Nanobody variants against a PqqD family protein from Microbispora

The surface that this nanobody covers on its target, a PqqD family protein from Microbispora, consists of a beta strand, the helices beside it and their adjoining loops. The strand carries a tyrosine, a tryptophan and an arginine in a row, while the helices mix alanines and leucines with polar and acidic side chains. All structures and outcomes here are computed predictions, and none has been tested experimentally.

Target sequence: MVAIQLNKGIVLQEVDGQAILVGTGRKAAYWRINGTALLMLKRLLDGDTATEVVESIAQTHDIDRLRVKADIDQLVAALVEARLIRADSSD

Starting nanobody sequence: QLQLVESGGGLVQAGGSMRLSCAASGSIIGYWVGWHRQAPGKQRELVAAINGGLTYYDDSVKGRFTISRDNTKNTVYLQMNSLKVEDTAVYYCARMRTIRGPKAYWGQGTQVTVSS

Modelled complex:
């Protein structure tokens, strides 16, 4: 199971249907996450597997599983590249 | 070959609003697409970018600029509100593999001039 965690100094805030990730780093900047991406992120942070999240979202929204998997992979890669999360490898 | 075409620039009064458009001729799925600006005598700086459901904003434009994407038109928009004279710059659309990396496909740029 791949575990993800918010990096130190990163806070996820939900206000008025908007979700942001706020960093306390050297340069102040902020990141916004849309509803589906926020759902994906929250489930992964809660410890759900990517497979579980893919199946759930694909069924709920009637979307091809391969497309949902690509979206999750892209989201995780973007969040790691932006230094908002870390993804701990697992066996 | 990917082409990025910016439009929507021009002259606007301080406090005003303007929307920039960036139409792409090729795939932007899986890439960061963003807006950089370059004021006279300054280095080009990233102001906003979007990749899927994640958007980035520089602190200097927080709460004033909004980036969005219309997948049906393969177009990225930058809505700029509460414009200030210091927002005056050439704005470039770019497609980037990484938000911090040097590799990008650049548009030709569109001038935004904010008058007091």

Residues are numbered sequentially along each chain, without an antibody numbering scheme. The target's strand runs from Ala29 to Ile33, and its helical residues at the site include Ala37, Met40, Asp71, Gln74, Leu75, Ala78, Leu79 and Glu81. Each step makes its changes in the parent, meaning the best version of the 116-residue nanobody so far.

Step 1. Changing leucine 54 to glutamate in CDR2 and isoleucine 99 to arginine in CDR3 lowers predicted affinity. Both changes put a charge in place of a hydrophobic side chain. Neither the starting design nor the variant can be placed reliably on the target, so no particular contact explains the loss.

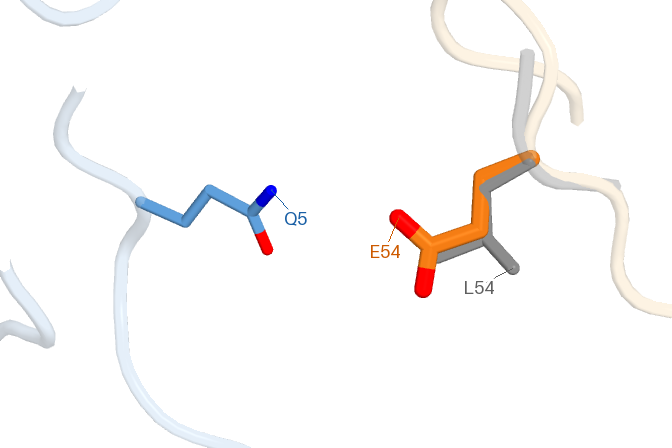
Leucine 54 to glutamate near target Gln5, with the parent laid onto the variant's pose; in the close-ups the old side chain is gray, the new one orange and target residues blue. Only one of the repeated predictions is pictured each time, with dashes for its possible hydrogen bonds; the discussion ignores those that don't recur across predictions.

Step 2. Leucine 54 to tryptophan with threonine 55 to tryptophan is expected to hurt binding. Adjacent indole rings add considerable bulk to CDR2, but the binding position is too uncertain to say whether crowding is the cause.

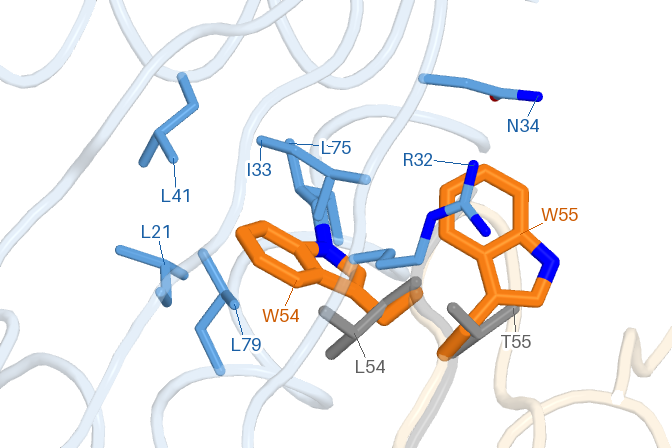
Leucine 54 and threonine 55 to tryptophan, with target Leu21, Arg32, Ile33, Asn34, Leu41, Leu75 and Leu79.

Step 3. With leucine 54 to isoleucine and threonine 98 to tyrosine, the nanobody is predicted to bind worse. One change moves a side-chain branch closer to the CDR2 backbone, and the other adds a ring to CDR3. There is no dependable interface in which to judge either.

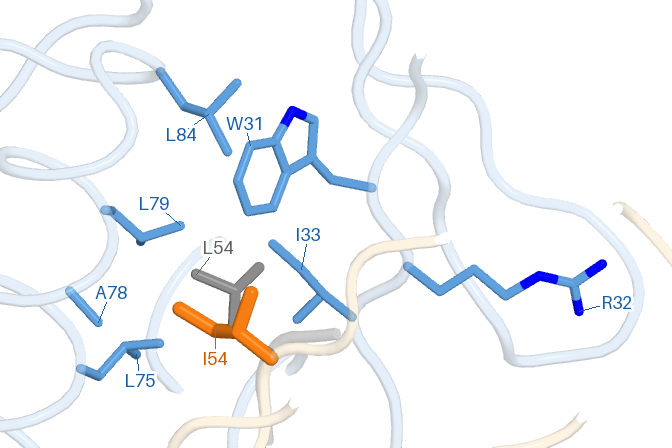
Leucine 54 to isoleucine, with target Trp31, Arg32, Ile33, Leu75, Ala78, Leu79 and Leu84.

Step 4. Tyrosine 57 to valine and threonine 98 to arginine together decrease predicted affinity. CDR2 loses an aromatic ring and CDR3 gains a positive charge, while the nanobody's placement stays unresolved.

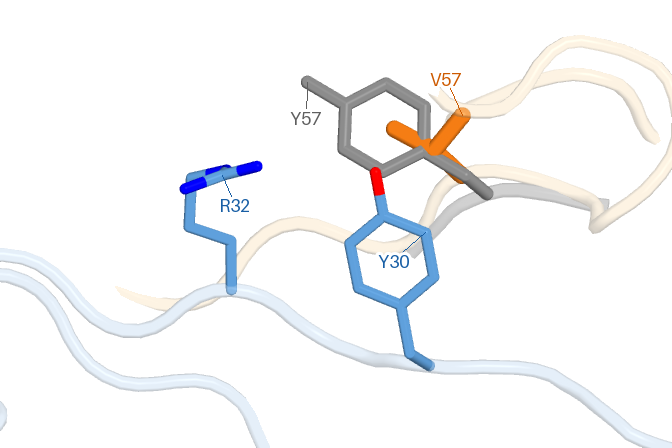
Tyrosine 57 to valine, beside target Tyr30 and Arg32.

Step 5. Aspartate 58 to tyrosine in CDR2, paired with arginine 100 to glutamate in CDR3, weakens predicted binding. One charge is removed and another reversed, and without a trustworthy complex the reason stays open.

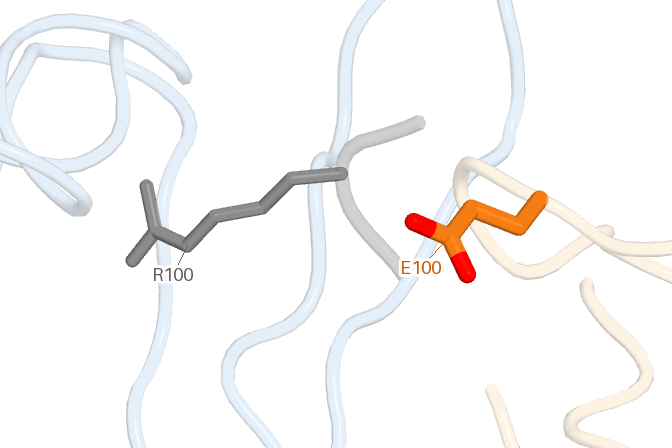
Arginine 100 to glutamate, with the parent laid onto the variant's pose and no target residue near enough to draw.

Step 6. Changing tyrosine 57 to histidine and isoleucine 99 to threonine is expected to hurt. Both replacements are smaller and more polar, leaving less hydrophobic surface to bury, though the uncertain placement makes that explanation only a guess.

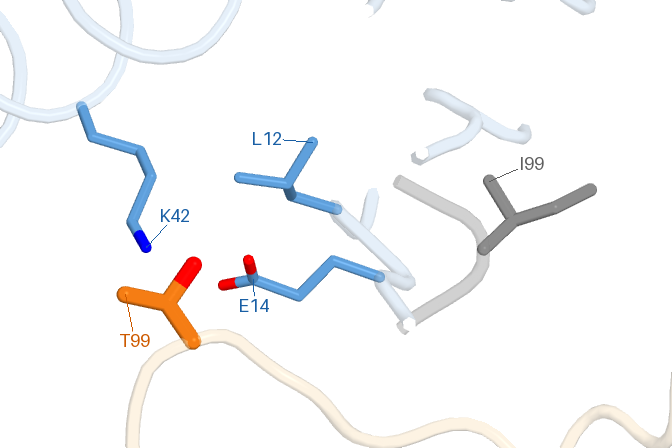
Isoleucine 99 to threonine near target Leu12, Glu14 and Lys42, with the parent laid onto the variant's pose.

Step 7. Tyrosine 57 to phenylalanine plus arginine 100 to valine gives a variant predicted to bind worse. This pair makes the loops more hydrophobic by removing a hydroxyl and a charge, yet it too leaves the nanobody without a settled position.

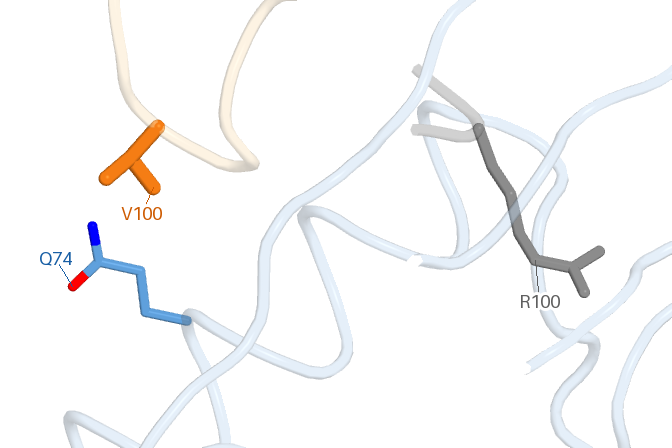
Arginine 100 to valine near target Gln74, with the parent laid onto the variant's pose.

Step 8. With glycine 30 to threonine in CDR1 and arginine 100 to aspartate in CDR3, predicted affinity decreases. Threonine restricts a flexible backbone position and aspartate reverses a charge. Neither can be tied to a reliable contact.

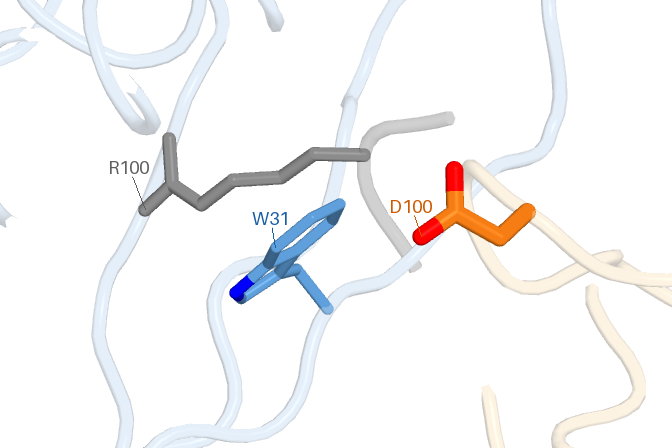
Arginine 100 to aspartate near target Trp31, with the parent laid onto the variant's pose.

Step 9. Glycine 30 to leucine, made alone, is expected to hurt binding. CDR1 may prefer the small size or backbone freedom of glycine, which would also fit step 8, but the complex remains poorly defined. The starting design is still the parent.

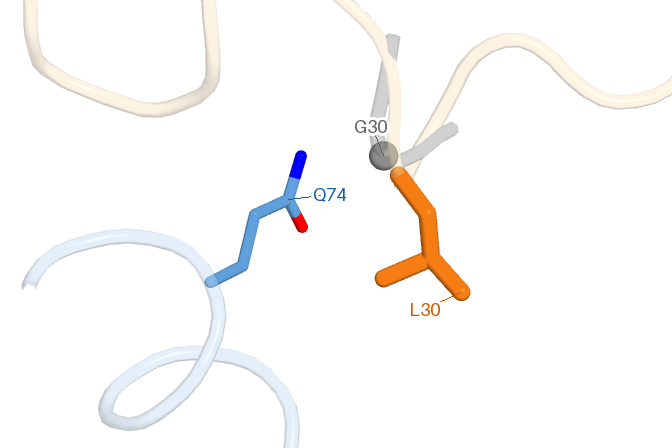
Glycine 30 to leucine, with target Gln74.

Step 10. Changing glycine 53 to phenylalanine in CDR2 greatly increases predicted affinity. The nanobody now takes up a credible position on the target. The backbone of its Phe53 hydrogen-bonds to the backbone of target Asn34, and the residue rests against Ala37, Gln74 and Leu75 in the target's helices. Glycine has no side chain to offer there, so the ring probably anchors the loop by covering a partly hydrophobic patch. This variant becomes the parent.

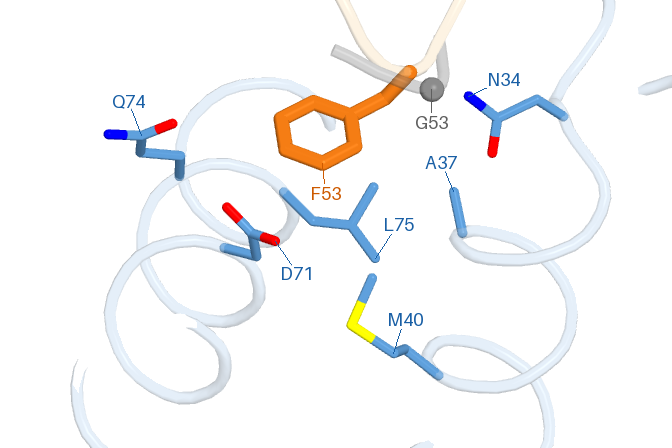
Glycine 53 to phenylalanine, with target Asn34, Ala37, Met40, Asp71, Gln74 and Leu75.

Step 11. Phenylalanine 53 to aspartate with arginine 100 to lysine is predicted to bind far worse. In the parent, Phe53 lies against the helices, while Arg100 touches target Glu81 and Arg83 and hydrogen-bonds to Glu81 and Ala82. The variant no longer has a well-defined position. Replacing the ring with an acid near target Asp71 is a plausible cause, although the lysine may contribute.

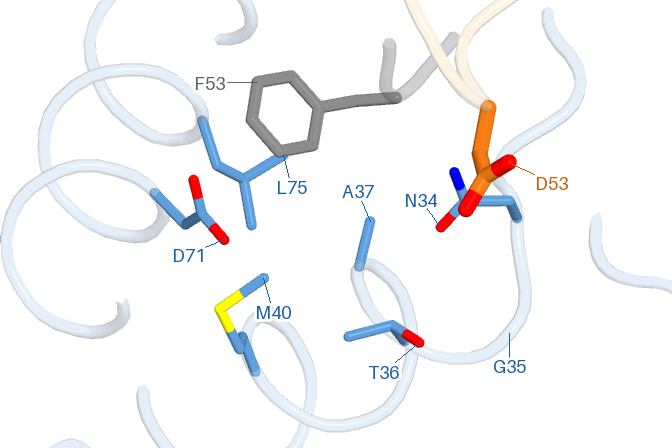
Phenylalanine 53 to aspartate near target Asn34, Ala37, Met40, Asp71 and Leu75, with the variant laid onto the parent's pose.

Step 12. Threonine 55 to glutamate and tyrosine 57 to methionine, both in CDR2, are together expected to help. Before and after, these positions pair with the target's strand through backbone hydrogen bonds, 55 with Arg32 and 57 with Tyr30. Glu55 additionally lies against target Arg32 and forms a salt bridge with it, while Met57 leans on target Tyr30 as the tyrosine does. The salt bridge is an attractive explanation, but the effects cannot be separated. Both changes pass into the new parent.

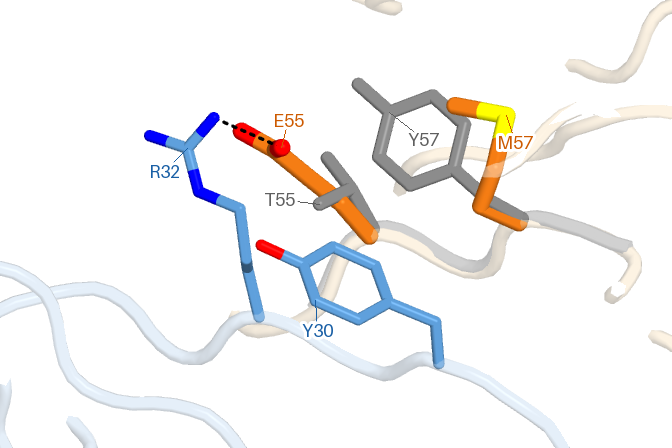
Threonine 55 to glutamate and tyrosine 57 to methionine, with target Tyr30 and Arg32.

Step 13. Phenylalanine 53 to methionine decreases predicted affinity. Met53 touches target Asn34, Ala37, Met40 and Asp71, but gives up Gln74, Leu75 and the backbone hydrogen bond with Asn34. The wider interface shifts too: binder Gly52 and Arg100 lose backbone hydrogen bonds to target Asn34 and Glu81 respectively, while gains include a hydrogen bond from binder Trp32 to Glu81. A flexible chain seems to hold the loop in place less well than a rigid ring.

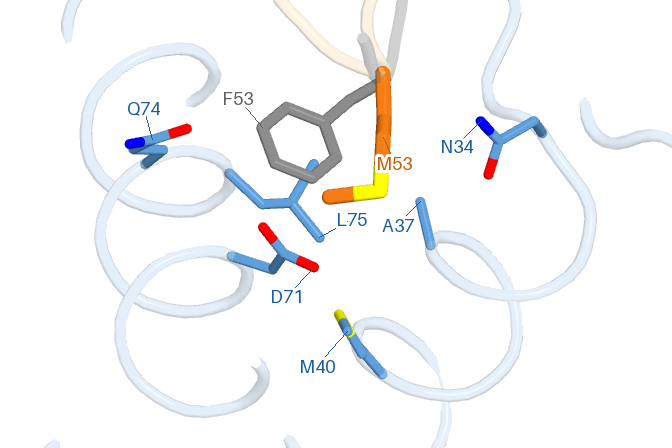
Phenylalanine 53 to methionine, with target Asn34, Ala37, Met40, Asp71, Gln74 and Leu75.

Step 14. With phenylalanine 53 to isoleucine, predicted affinity falls sharply. Ile53 keeps the backbone bond with target Asn34 and still meets Gln74 and Leu75, but no longer reaches Ala37 or Asp71. A new contact between binder Tyr56 and target Ala29 does not compensate. Hydrophobicity alone appears insufficient, perhaps because the shorter, branched side chain cannot span the patch.

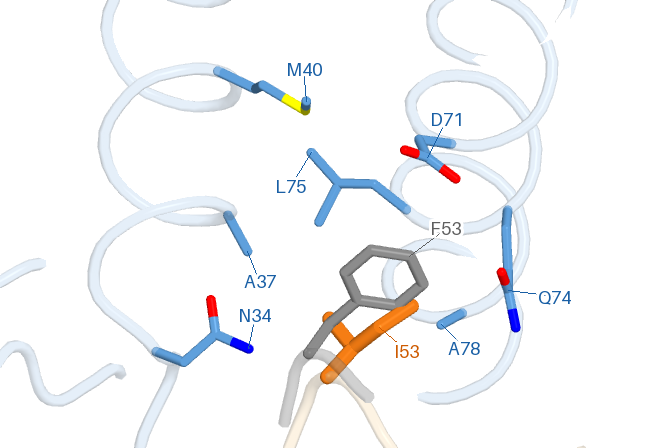
Phenylalanine 53 to isoleucine, with target Asn34, Ala37, Met40, Asp71, Gln74, Leu75 and Ala78.

Step 15. Glutamate 55 to tryptophan, combined with arginine 100 to lysine, is expected to hurt badly. The parent uses these residues to engage target Arg32 and Glu81, whereas the variant cannot be placed with confidence. Tryptophan cannot form the salt bridge, and lysine keeps arginine's charge without its broad hydrogen-bonding group. Either loss could matter.

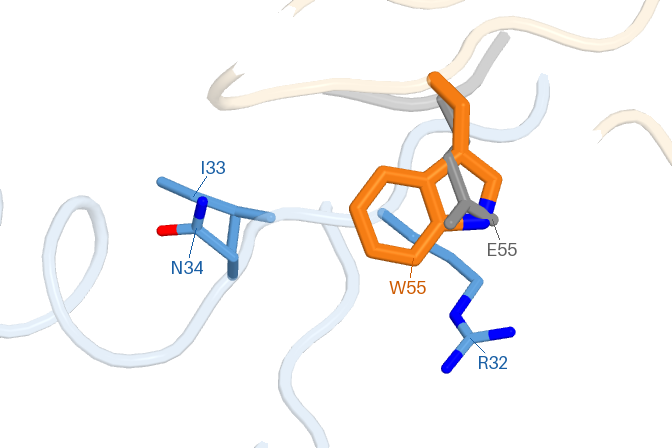
Glutamate 55 to tryptophan, with target Arg32, Ile33 and Asn34.

Step 16. On its own, arginine 100 to glutamate lowers predicted affinity. Binder Arg100 sits near the like charge of target Arg83, so reversing it might look favorable. However, Glu100 retains only the hydrogen bond from its own backbone to target Glu81, losing arginine's packing against that residue and its bond to the Glu81 backbone. Binder Asp59 gains a contact with target Ala28. The arginine's interactions apparently outweigh any repulsion, and an acid beside Glu81 may bring repulsion of its own.

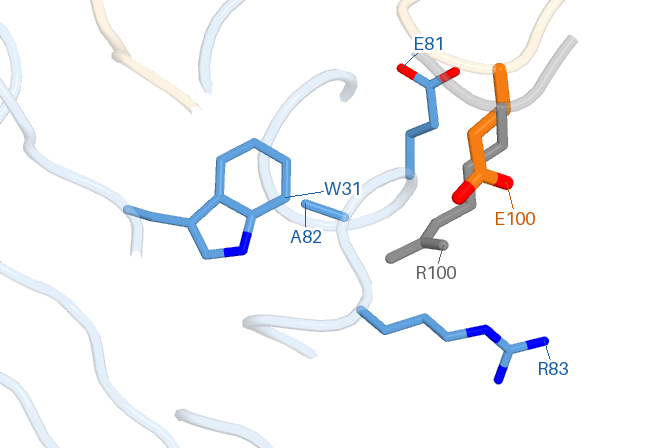
Arginine 100 to glutamate, with target Trp31, Glu81, Ala82 and Arg83.

Step 17. Leucine 54 to glutamine produces a nanobody predicted to bind far worse. The parent's Leu54 nestles among target Trp31, Ile33, Ala78 and Leu79, where strand meets helix, and with glutamine the binding position becomes uncertain. The side chains are similar in size, so the likely cost is putting a polar amide into hydrophobic surroundings.

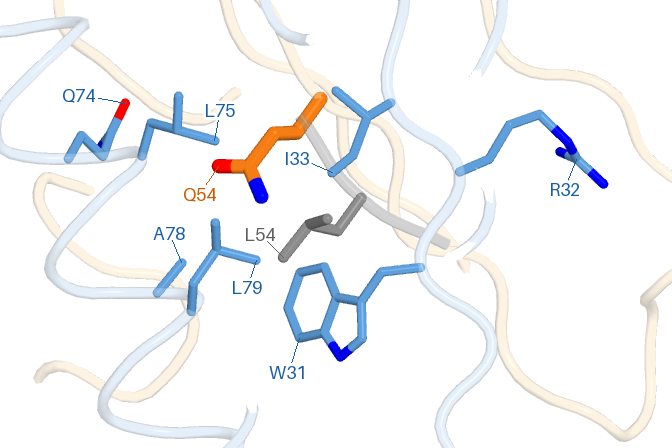
Leucine 54 to glutamine, with target Trp31, Arg32, Ile33, Gln74, Leu75, Ala78 and Leu79.

Step 18. Phenylalanine 53 to leucine and isoleucine 99 to valine bring a large decrease in predicted affinity. Leu53 has the same target partners as Phe53, so its contacts do not explain the drop. Val99 only grazes target Trp31 and Glu81, where Ile99 sits against both and makes a backbone hydrogen bond to Glu81. Binder Leu54 also trades target Trp31 for Leu75. Looser packing around Trp31 may matter, but neither change is tested alone. The parent remains the design from step 12.

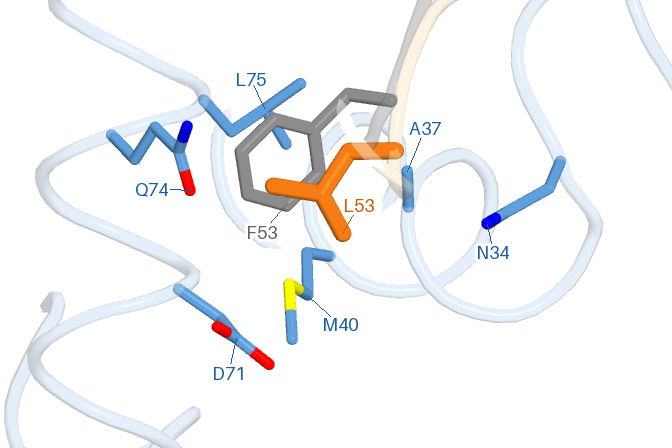
Phenylalanine 53 to leucine, with target Asn34, Ala37, Met40, Asp71, Gln74 and Leu75.

Step 19. With glycine 52 to asparagine and tyrosine 56 to arginine in CDR2, the nanobody is predicted to bind better. Asn52 preserves the backbone hydrogen bond to target Asn34. Arg56 lies against target Trp31, as the tyrosine does, and also reaches Ala29; arginine's flat, charged end generally suits an indole ring. Binder Asp59 gains packing and a backbone hydrogen bond with target Ala28, although binder Leu54 loses touch with target Trp31 and Ala78. Longer pairing along the strand may explain the gain, which belongs to the changes jointly. Both are kept.

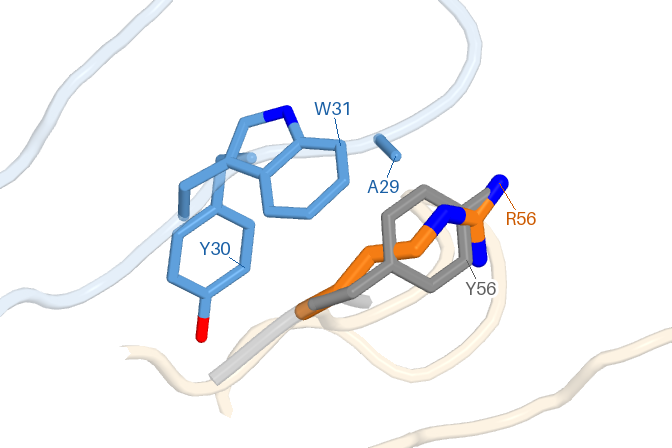
Tyrosine 56 to arginine, with target Ala29, Tyr30 and Trp31.

The design from step 19 is the best of the series. It differs from the start by Asn52, Phe53, Glu55, Arg56 and Met57, all in CDR2, and is predicted to bind far better, with moderate confidence in the modelled interface.

Final nanobody sequence: QLQLVESGGGLVQAGGSMRLSCAASGSIIGYWVGWHRQAPGKQRELVAAINNFLERMDDSVKGRFTISRDNTKNTVYLQMNSLKVEDTAVYYCARMRTIRGPKAYWGQGTQVTVSS

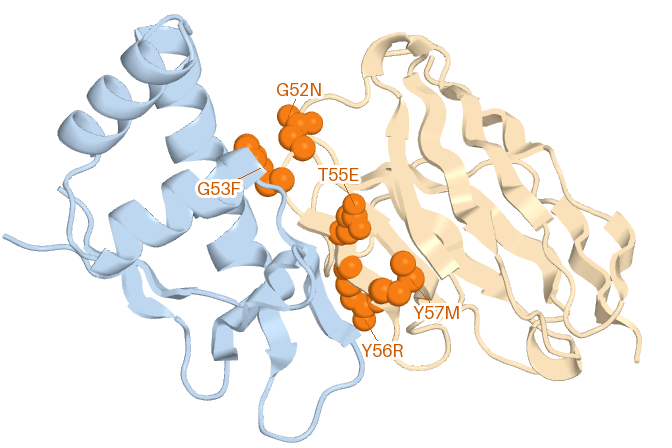
The whole final complex, with the target pale blue, the nanobody pale orange and the side chains that differ from the start as orange spheres.

The predictions favor a binder that runs alongside the target's strand, pairing its backbone at positions 53, 55, 57 and 59 with target Asn34, Arg32, Tyr30 and Ala28. The clearest side-chain preferences are at binder positions 53 and 54. Phenylalanine at 53 spans the helical patch of target Ala37, Asp71, Gln74 and Leu75, and leucine at 54 supplies hydrophobic contact with target Ile33 and Leu79. The favored combination also has asparagine at 52, glutamate at 55 facing target Arg32, arginine at 56 against target Ala29 and Trp31, and methionine at 57 on target Tyr30, though the support for these comes from paired changes.

In CDR3, the predictions favor keeping isoleucine at 99 against target Trp31 and Glu81, again on paired evidence, and arginine at 100 to hydrogen-bond with the helix end at target Glu81 and Ala82. They argue against glycine, isoleucine or, less strongly, methionine at 53, against a polar residue at 54, and against an acid at 100, however inviting the nearby target Arg83 makes it look.